Let us begin with a tyrosine. It sits on a helix of our target, the FAD assembly factor SdhE from Alphaproteobacteria, among arginines and a lysine, with a histidine in the loop just beyond.

The target sequence is: MDGLELRRKRAVYRALHRGTKELDLILGRYAEARVPLMEEAQLASFETVLAAQDPDVDLWIRKGDAPGELSAIVAEIRDFYRL

Our starting design, a 94-residue minibinder, is: SRKARILAQMVDDLQAVTKQVTNFFKIGPQYLGAAQKAMDALAKEAAKMSPEVYRKITAILDKIDAELKANTPGSKKRAYRLIDDIWQIFDDLA

This is the structural model for those sequences.
């Protein structure tokens, strides 16, 4: 298994198991559908979202006001849900 | 390569561990045996990688087993954190 595929699988695991029911659902469904298709740069951005605190992620997804370096990946999550 | 194939199998084994741990907490403790069987499979595959990987993996698996047996209010979160520690070991191997 190459390192990028391992990182993809780990990202899906982390998205599904944050410990917050709503975020596990939101990030988990998105990750299962889209992370297998991600290349390095997009995956790194998603990994940064996964490392952020739950209140920040919740607001970014609800409001669309993520920091500049995360604005593209958060926009992709919001588009997946038609927000 | 041999190392890449062993790692791929360890990833599959970890996903099976995750499934049974999830069943344990979602459905009930009757899944303890299934989780232990999945953990044993991962340990056996880790041994093919190296003695060091075997020791690291089994130390974490023993902690997961202890959390399942204890089944306290915090055990689910700690078990998933321990599974994440195994993912980190895999990342270091890749």
């Amino acid at each position: 298994m190459d390192g990028l595929e391992l990182r993809r699988k780990r990202a899906v695991y982390r998205a599904l198991h944050r410990g917050t029911k709503e975020l596990d659902l939101i990030l988990g469904r998105y990750a299962e559908a889209r992370v297998p298709l991600m290349e390095e740069a997009q995956l790194a951005s998603f990994e940064t979202v996964l490392a952020a605190q739950d209140p920040d992620v919740d607001l970014w997804i609800r409001k669309g006001d993520a920091p500049g370096e995360l604005s593209a990946i958060v926009a992709e999550i919001r588009d997946f849900y038609r927000l | 390569s041999r190392k890449a194939r062993i790692l791929a199998q360890m990833v599959d084994d970890l996903q099976a561990v995750t499934k049974q741990v999830t069943n344990f907490f979602k459905i009930g403790p009757q899944y303890l045996g299934a989780a232990q069987k999945a953990m044993d499979a991962l340990a056996k595959e880790a041994a093919k990688m190296s003695p060091e990987v075997y020791r690291k993996i089994t130390a974490i698996l023993d902690k997961i087993d202890a959390e399942l047996k204890a089944n306290t209010p915090g055990s689910k979160k700690r078990a998933y954190r321990l599974i994440d520690d195994i993912w980190q070991i895999f990342d270091d191997l890749a």

The tyrosine is the target's Y13. Binder helix 1 meets it with T18, and helix 4 with Y80, I83 and W87. The binder's D84 and D91 form salt bridges with the target's R14 and R10, respectively. Every structure and every shift in binding we discuss comes from computation, with no experimental check.

## Round 1: Position 94

We start with A94→Q, which leaves predicted binding essentially unchanged. The alanine at the binder's tail only grazes the target's G3 and L6, while glutamine rests against them. Binder D84 also switches its salt bridge from R14 to R10, and binder Q88 hydrogen-bonds to R10. None of this adds up to a gain, so we keep the starting design.

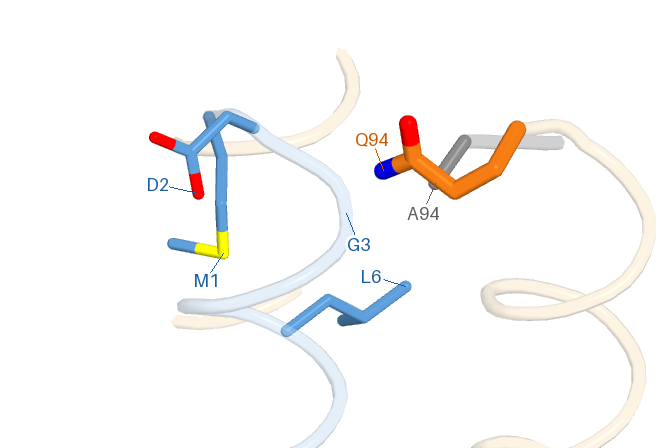
A94→Q beside target M1, D2, G3 and L6, with the old side chain gray, the new one orange and target residues blue. Only one of the repeated predictions is pictured each time, with dashes for its possible hydrogen bonds; the text follows the consensus of the predictions, so the two can differ.

## Round 2: Position 18

T18→M is expected to be a far weaker binder. Threonine on helix 1 lies against the target's Y13, but with methionine the complex cannot be modelled reliably. The longer side chain may simply not fit, and we set it aside.

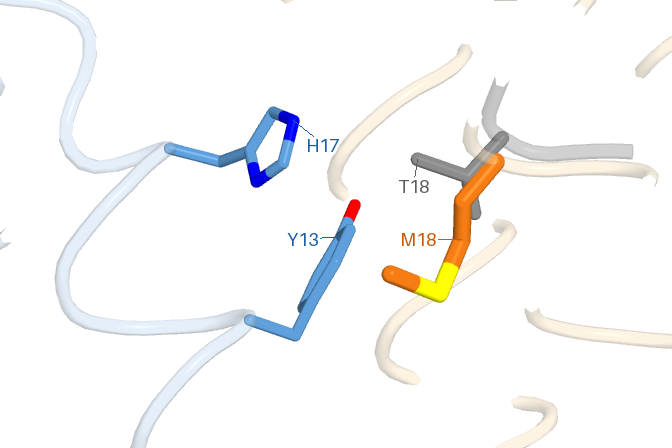
T18→M with target Y13 and H17.

## Round 3: Position 87

W87→E is expected to reduce affinity sharply. The tryptophan on helix 4 spreads across the target's L6, K9, R10 and Y13, and the glutamate variant has no trustworthy placement. An acid might seem to suit these basic residues, but their long carbon stems probably favor a broad ring. Tryptophan stays.

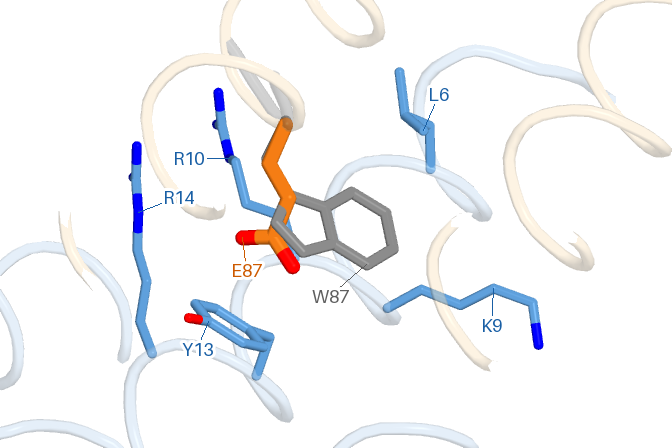
W87→E, laid onto the earlier design's pose, with target L6, K9, R10, Y13 and R14.

## Round 4: Positions 4 and 77

Together, A4→E and K77→R make a much better predicted binder. Position 4, on helix 1, keeps its backbone hydrogen bond to the target's M1. On helix 4, lysine had no lasting contact, whereas arginine brushes the target's R18 and G19. Such small differences do not explain so large a gain, and we cannot divide the credit here. Both substitutions enter the best design so far.

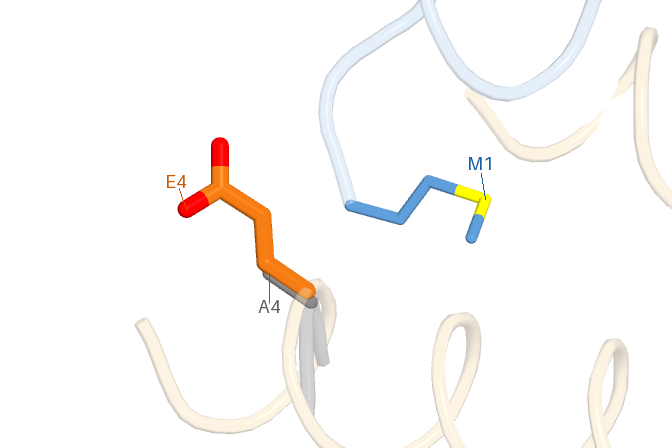
A4→E beside target M1.

## Round 5: Position 90

With F90→L, the modelled interaction is about as strong as before. Both side chains lie against the target's L6, which the binder's L7 and V11 now reach too, while A8 loses contact with target M1. Either hydrophobic residue appears adequate at this spot on helix 4. We retain phenylalanine.

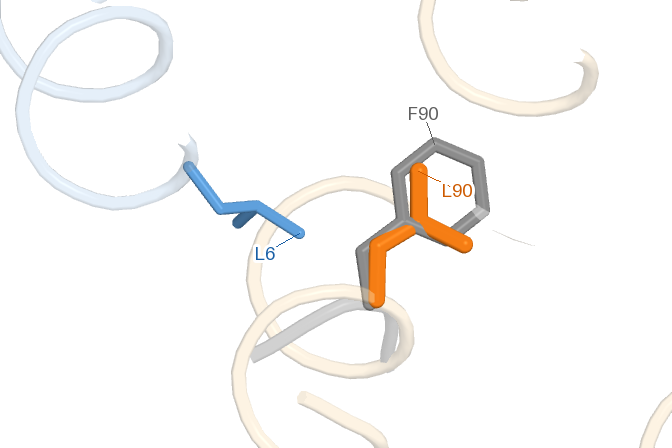
F90→L beside target L6.

## Round 6: Position 92

D92→G performs about the same in silico. Neither residue makes lasting contact with the target from this end of helix 4, and a new hydrogen bond between binder Q88 and target R14 brings no evident benefit. The design stays as it is.

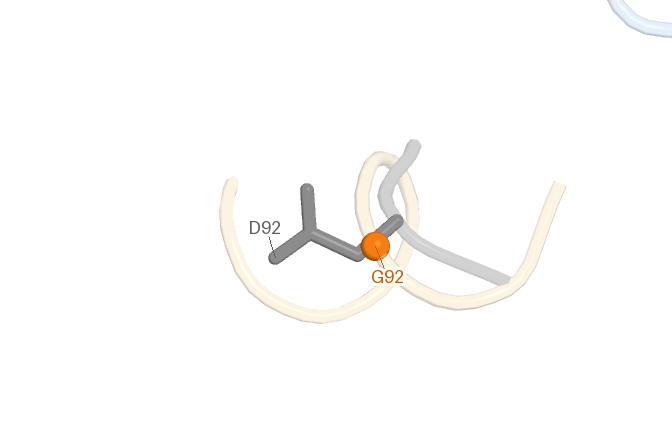
D92→G, with no target residue near enough to draw.

## Round 7: Position 8

A8→W is a poorer predicted binder. Alanine on helix 1 touches only the target's M1, while tryptophan extends to E5, L6 and K9 as well. But binder E4 loses its backbone hydrogen bond to M1, and binder V11 loses M1 and K9. The large ring seems to win its contacts at its neighbors' expense, so we keep alanine.

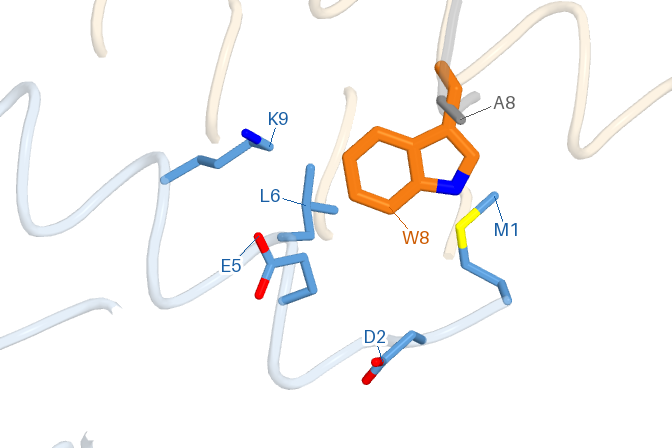
A8→W among target M1, D2, E5, L6 and K9.

## Round 8: Positions 87 and 91

When we combine W87→Q and D91→V, the modelled interaction gets much weaker. Glutamine still meets the target's R10 and Y13 but gives up L6 and K9. Valine, a turn along helix 4, trades the salt bridge with R10 for contact with L6 and R7. Round 3 makes the missing tryptophan a likely cause, though valine's effect is not separated. Neither is kept.

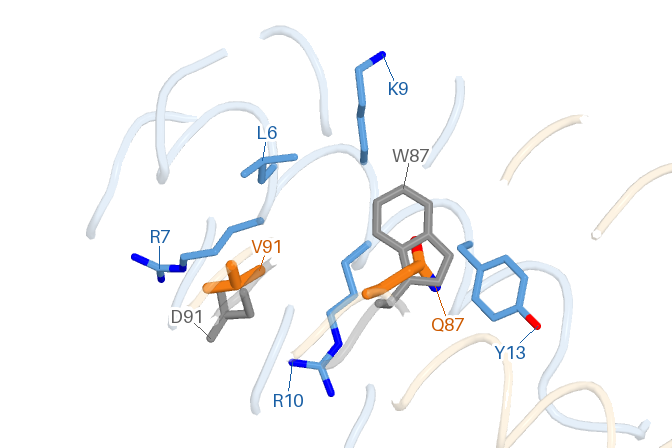
W87→Q and D91→V with target L6, R7, K9, R10 and Y13.

## Round 9: Positions 7 and 8

The pair L7→F and A8→Q underperforms badly in silico. Leucine only skimmed the target's M1, and phenylalanine settles against L6 instead. Glutamine has less contact with M1 than alanine did, and binder E4's backbone hydrogen bond disappears again. Added bulk may disturb this end of helix 1, but we cannot blame either substitution alone. We drop both.

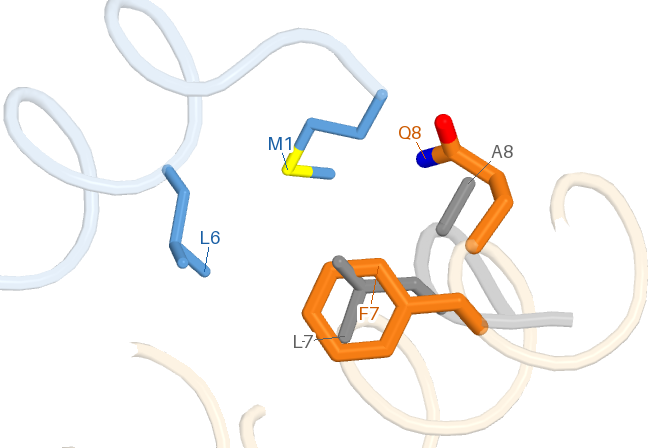
L7→F and A8→Q near target M1 and L6.

## Round 10: Positions 22 and 87

T22→S with W87→E is expected to be a far weaker binder. Threonine on helix 1 had only glancing contact with the target's H17, tryptophan covered L6, K9, R10 and Y13, and now no dependable complex emerges. Since W87→E did this alone, we learn little about serine and keep neither.

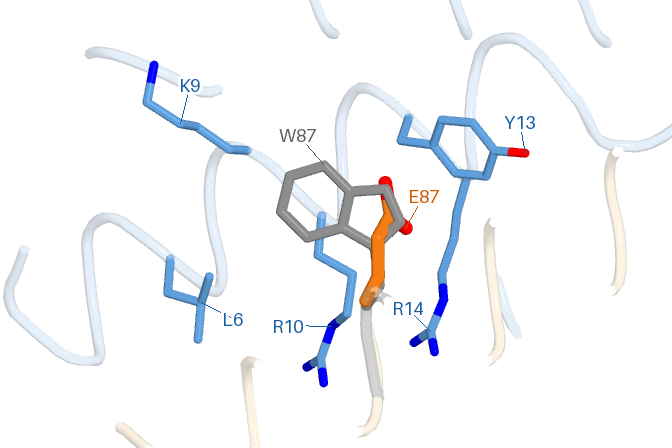
W87→E, overlaid on the earlier design's pose, with target L6, K9, R10, Y13 and R14.

## Round 11: Positions 77 and 83

R77→H and I83→S, both on helix 4, are expected to reduce affinity greatly. Histidine brushes the target's R18 and G19 as arginine did, and serine still touches Y13. The contact partners therefore explain little. Serine offers the ring less hydrophobic surface than isoleucine, but losing arginine could matter too. Both are discarded.

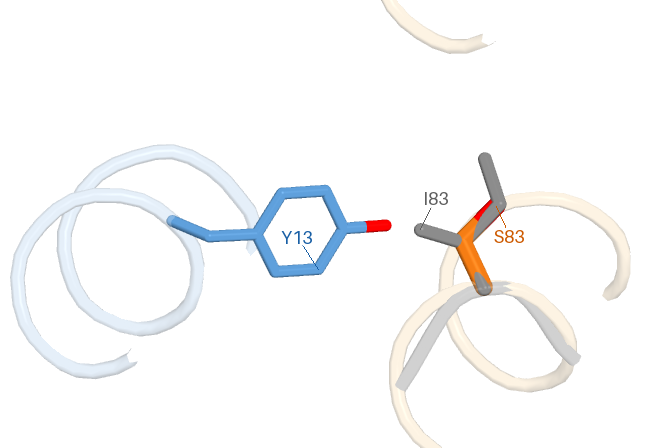
I83→S beside target Y13.

## Round 12: Position 22

T22→E is expected to enhance affinity. Where threonine hardly reached the target's H17, the longer glutamate makes a hydrogen bond, a plausible source of the gain. Over on helix 4, binder D84 moves its salt bridge from R14 to R10, and binder Q88 hydrogen-bonds to R10. We carry E22 forward.

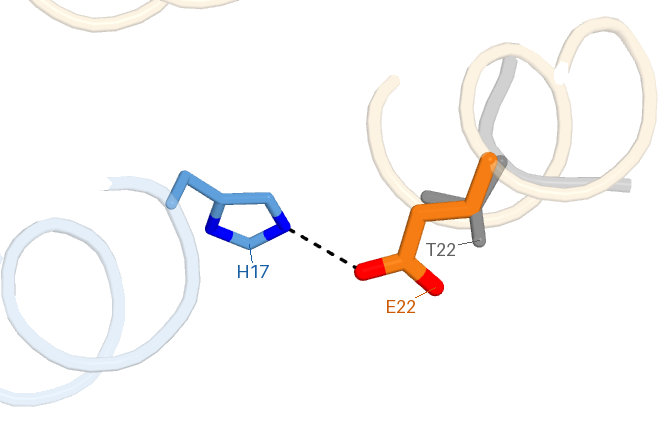
T22→E beside target H17.

## Round 13: Positions 4 and 18

E4→I with T18→Y gives a far poorer predicted binder. Before, glutamate was in faint contact with the target's M1 and threonine lay against Y13. Afterwards, the binder has no reliable placement. Round 2 points suspicion at position 18, but this pair cannot settle it, and neither is retained.

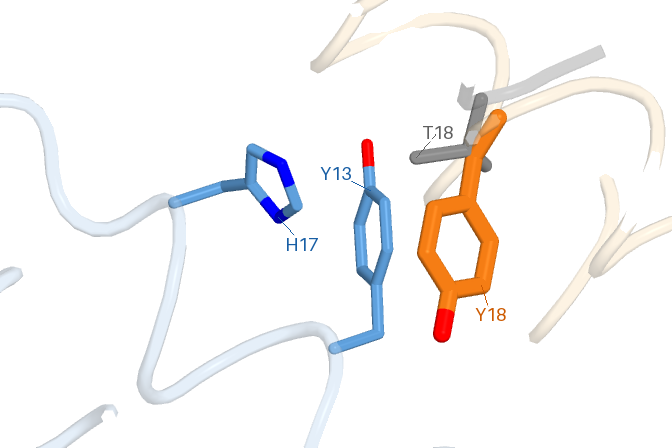
T18→Y with target Y13 and H17.

## Round 14: Position 4

The reversion E4→A leaves expected affinity about level. Glutamate by now only grazes the target's M1, and alanine restores the backbone hydrogen bond, while binder D84 returns its salt bridge to R14. Glutamate thus seems dispensable, suggesting that K77→R supplied much of round 4's gain, although the background has since changed. We keep E4.

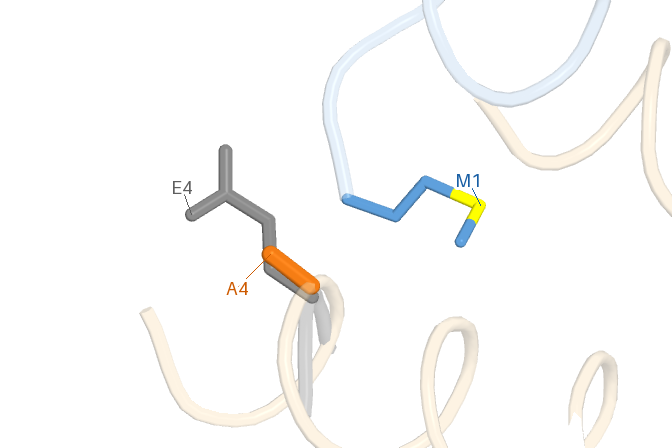
E4→A beside target M1.

## Round 15: Position 91

D91→L outperforms the best design so far in silico. Aspartate formed a salt bridge with the target's R10, whereas leucine nestles against L6, R7 and R10. Covering a leucine and the arginine stems is apparently worth more than that charge pair, perhaps because binder D84 already pairs with R10. L91 joins the design.

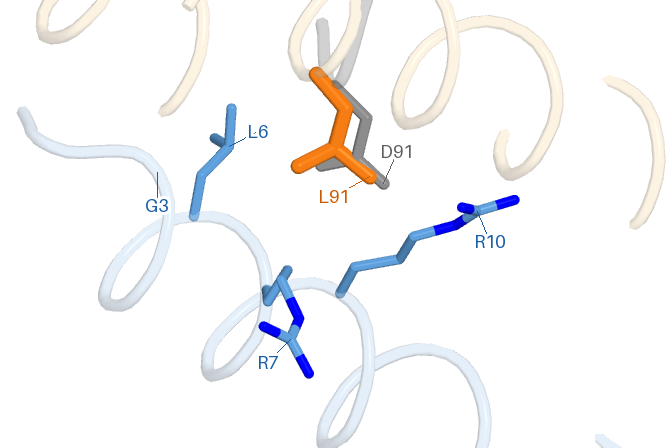
D91→L among target G3, L6, R7 and R10.

## Round 16: Position 18

With T18→Y on its own, the modelled interaction gets far weaker. Tyrosine keeps threonine's contact with the target's Y13 and adds H17, so lost partners are not the explanation. As methionine also fared poorly, we can infer that this position has little room for a large side chain. Threonine remains.

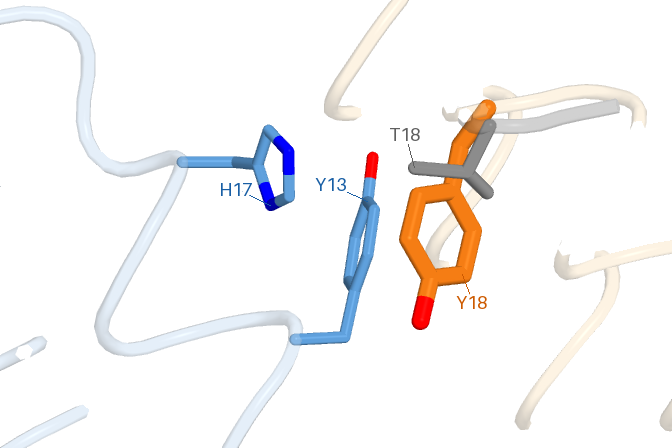
T18→Y against target Y13 and H17.

## Round 17: Position 88

Q88→F is expected to be a weaker binder. Glutamine on helix 4 both lies along the target's R10 and hydrogen-bonds to it. Phenylalanine cannot make that bond and scarcely reaches the arginine, and binder L91 loses R10 too. A polar partner seems to suit this spot, so we keep glutamine.

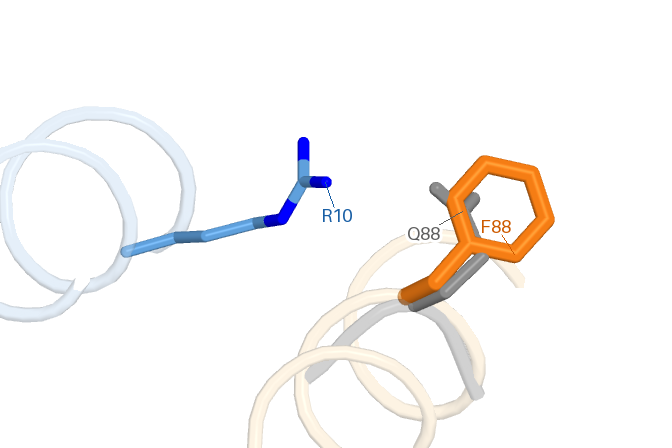
Q88→F beside target R10.

## Round 18: Position 91

L91→I is a comparable predicted binder. Isoleucine keeps leucine's contacts with the target's L6 and R7 but loses R10, suggesting that the first two matter more here. We stay with leucine.

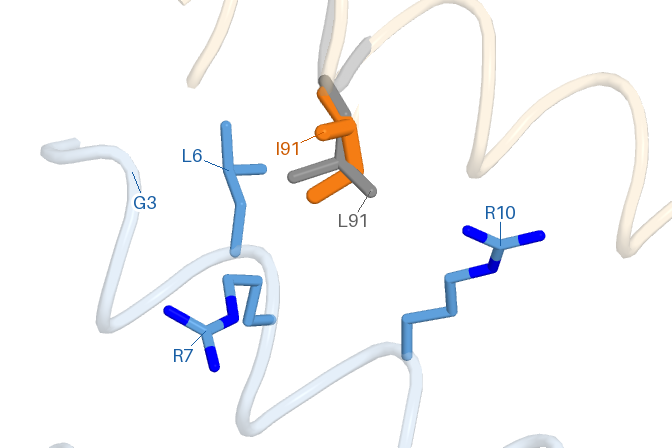
L91→I among target G3, L6, R7 and R10.

## What the predictions favor

The best design overall comes from round 15 and carries A4→E, T22→E, K77→R and D91→L. It is a far better predicted binder than our starting design, and its interface is modelled with confidence.

Its sequence is: SRKERILAQMVDDLQAVTKQVENFFKIGPQYLGAAQKAMDALAKEAAKMSPEVYRKITAILDKIDAELKANTPGSKRRAYRLIDDIWQIFLDLA

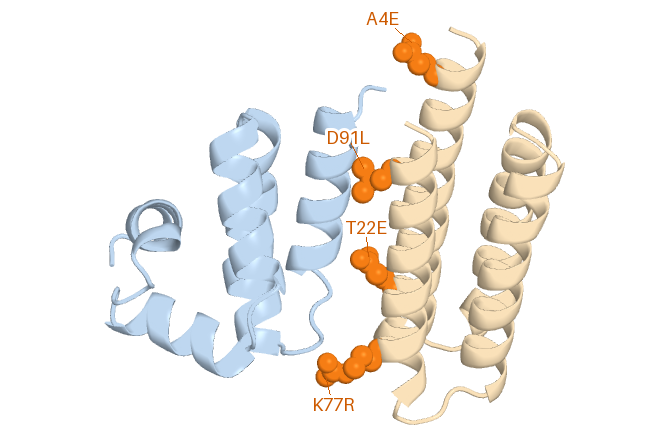
The whole final complex, with the target pale blue, the binder pale orange and side chains that differ from the start as orange spheres.

So what does this target want? The predictions favor a hydrophobic core along binder helix 4: tryptophan at 87 across the target's K9, R10 and Y13, and leucine or isoleucine at 91 against L6 and R7. At 90, phenylalanine and leucine serve about equally. Around the target's Y13, the model keeps a compact threonine at binder position 18, together with Y80 and I83, while binder V11 meets M1 and K9. Those last three were never varied alone.

At the edges, the predictions favor polar partners: glutamate at 22 for the target's H17, and glutamine at 88 for R10, alongside the binder's D84 salt bridge. Arginine at 77 is worth keeping, though the evidence is indirect. Positions 4, 92 and 94 tolerate the single substitutions tried.

What should we avoid? The predictions argue against replacing W87 with a polar residue, putting bulk at 8 or 18, and exchanging Q88 for phenylalanine. On this basic surface, an acid is not automatically the best partner, and a side chain that touches more of the target can still lower predicted affinity.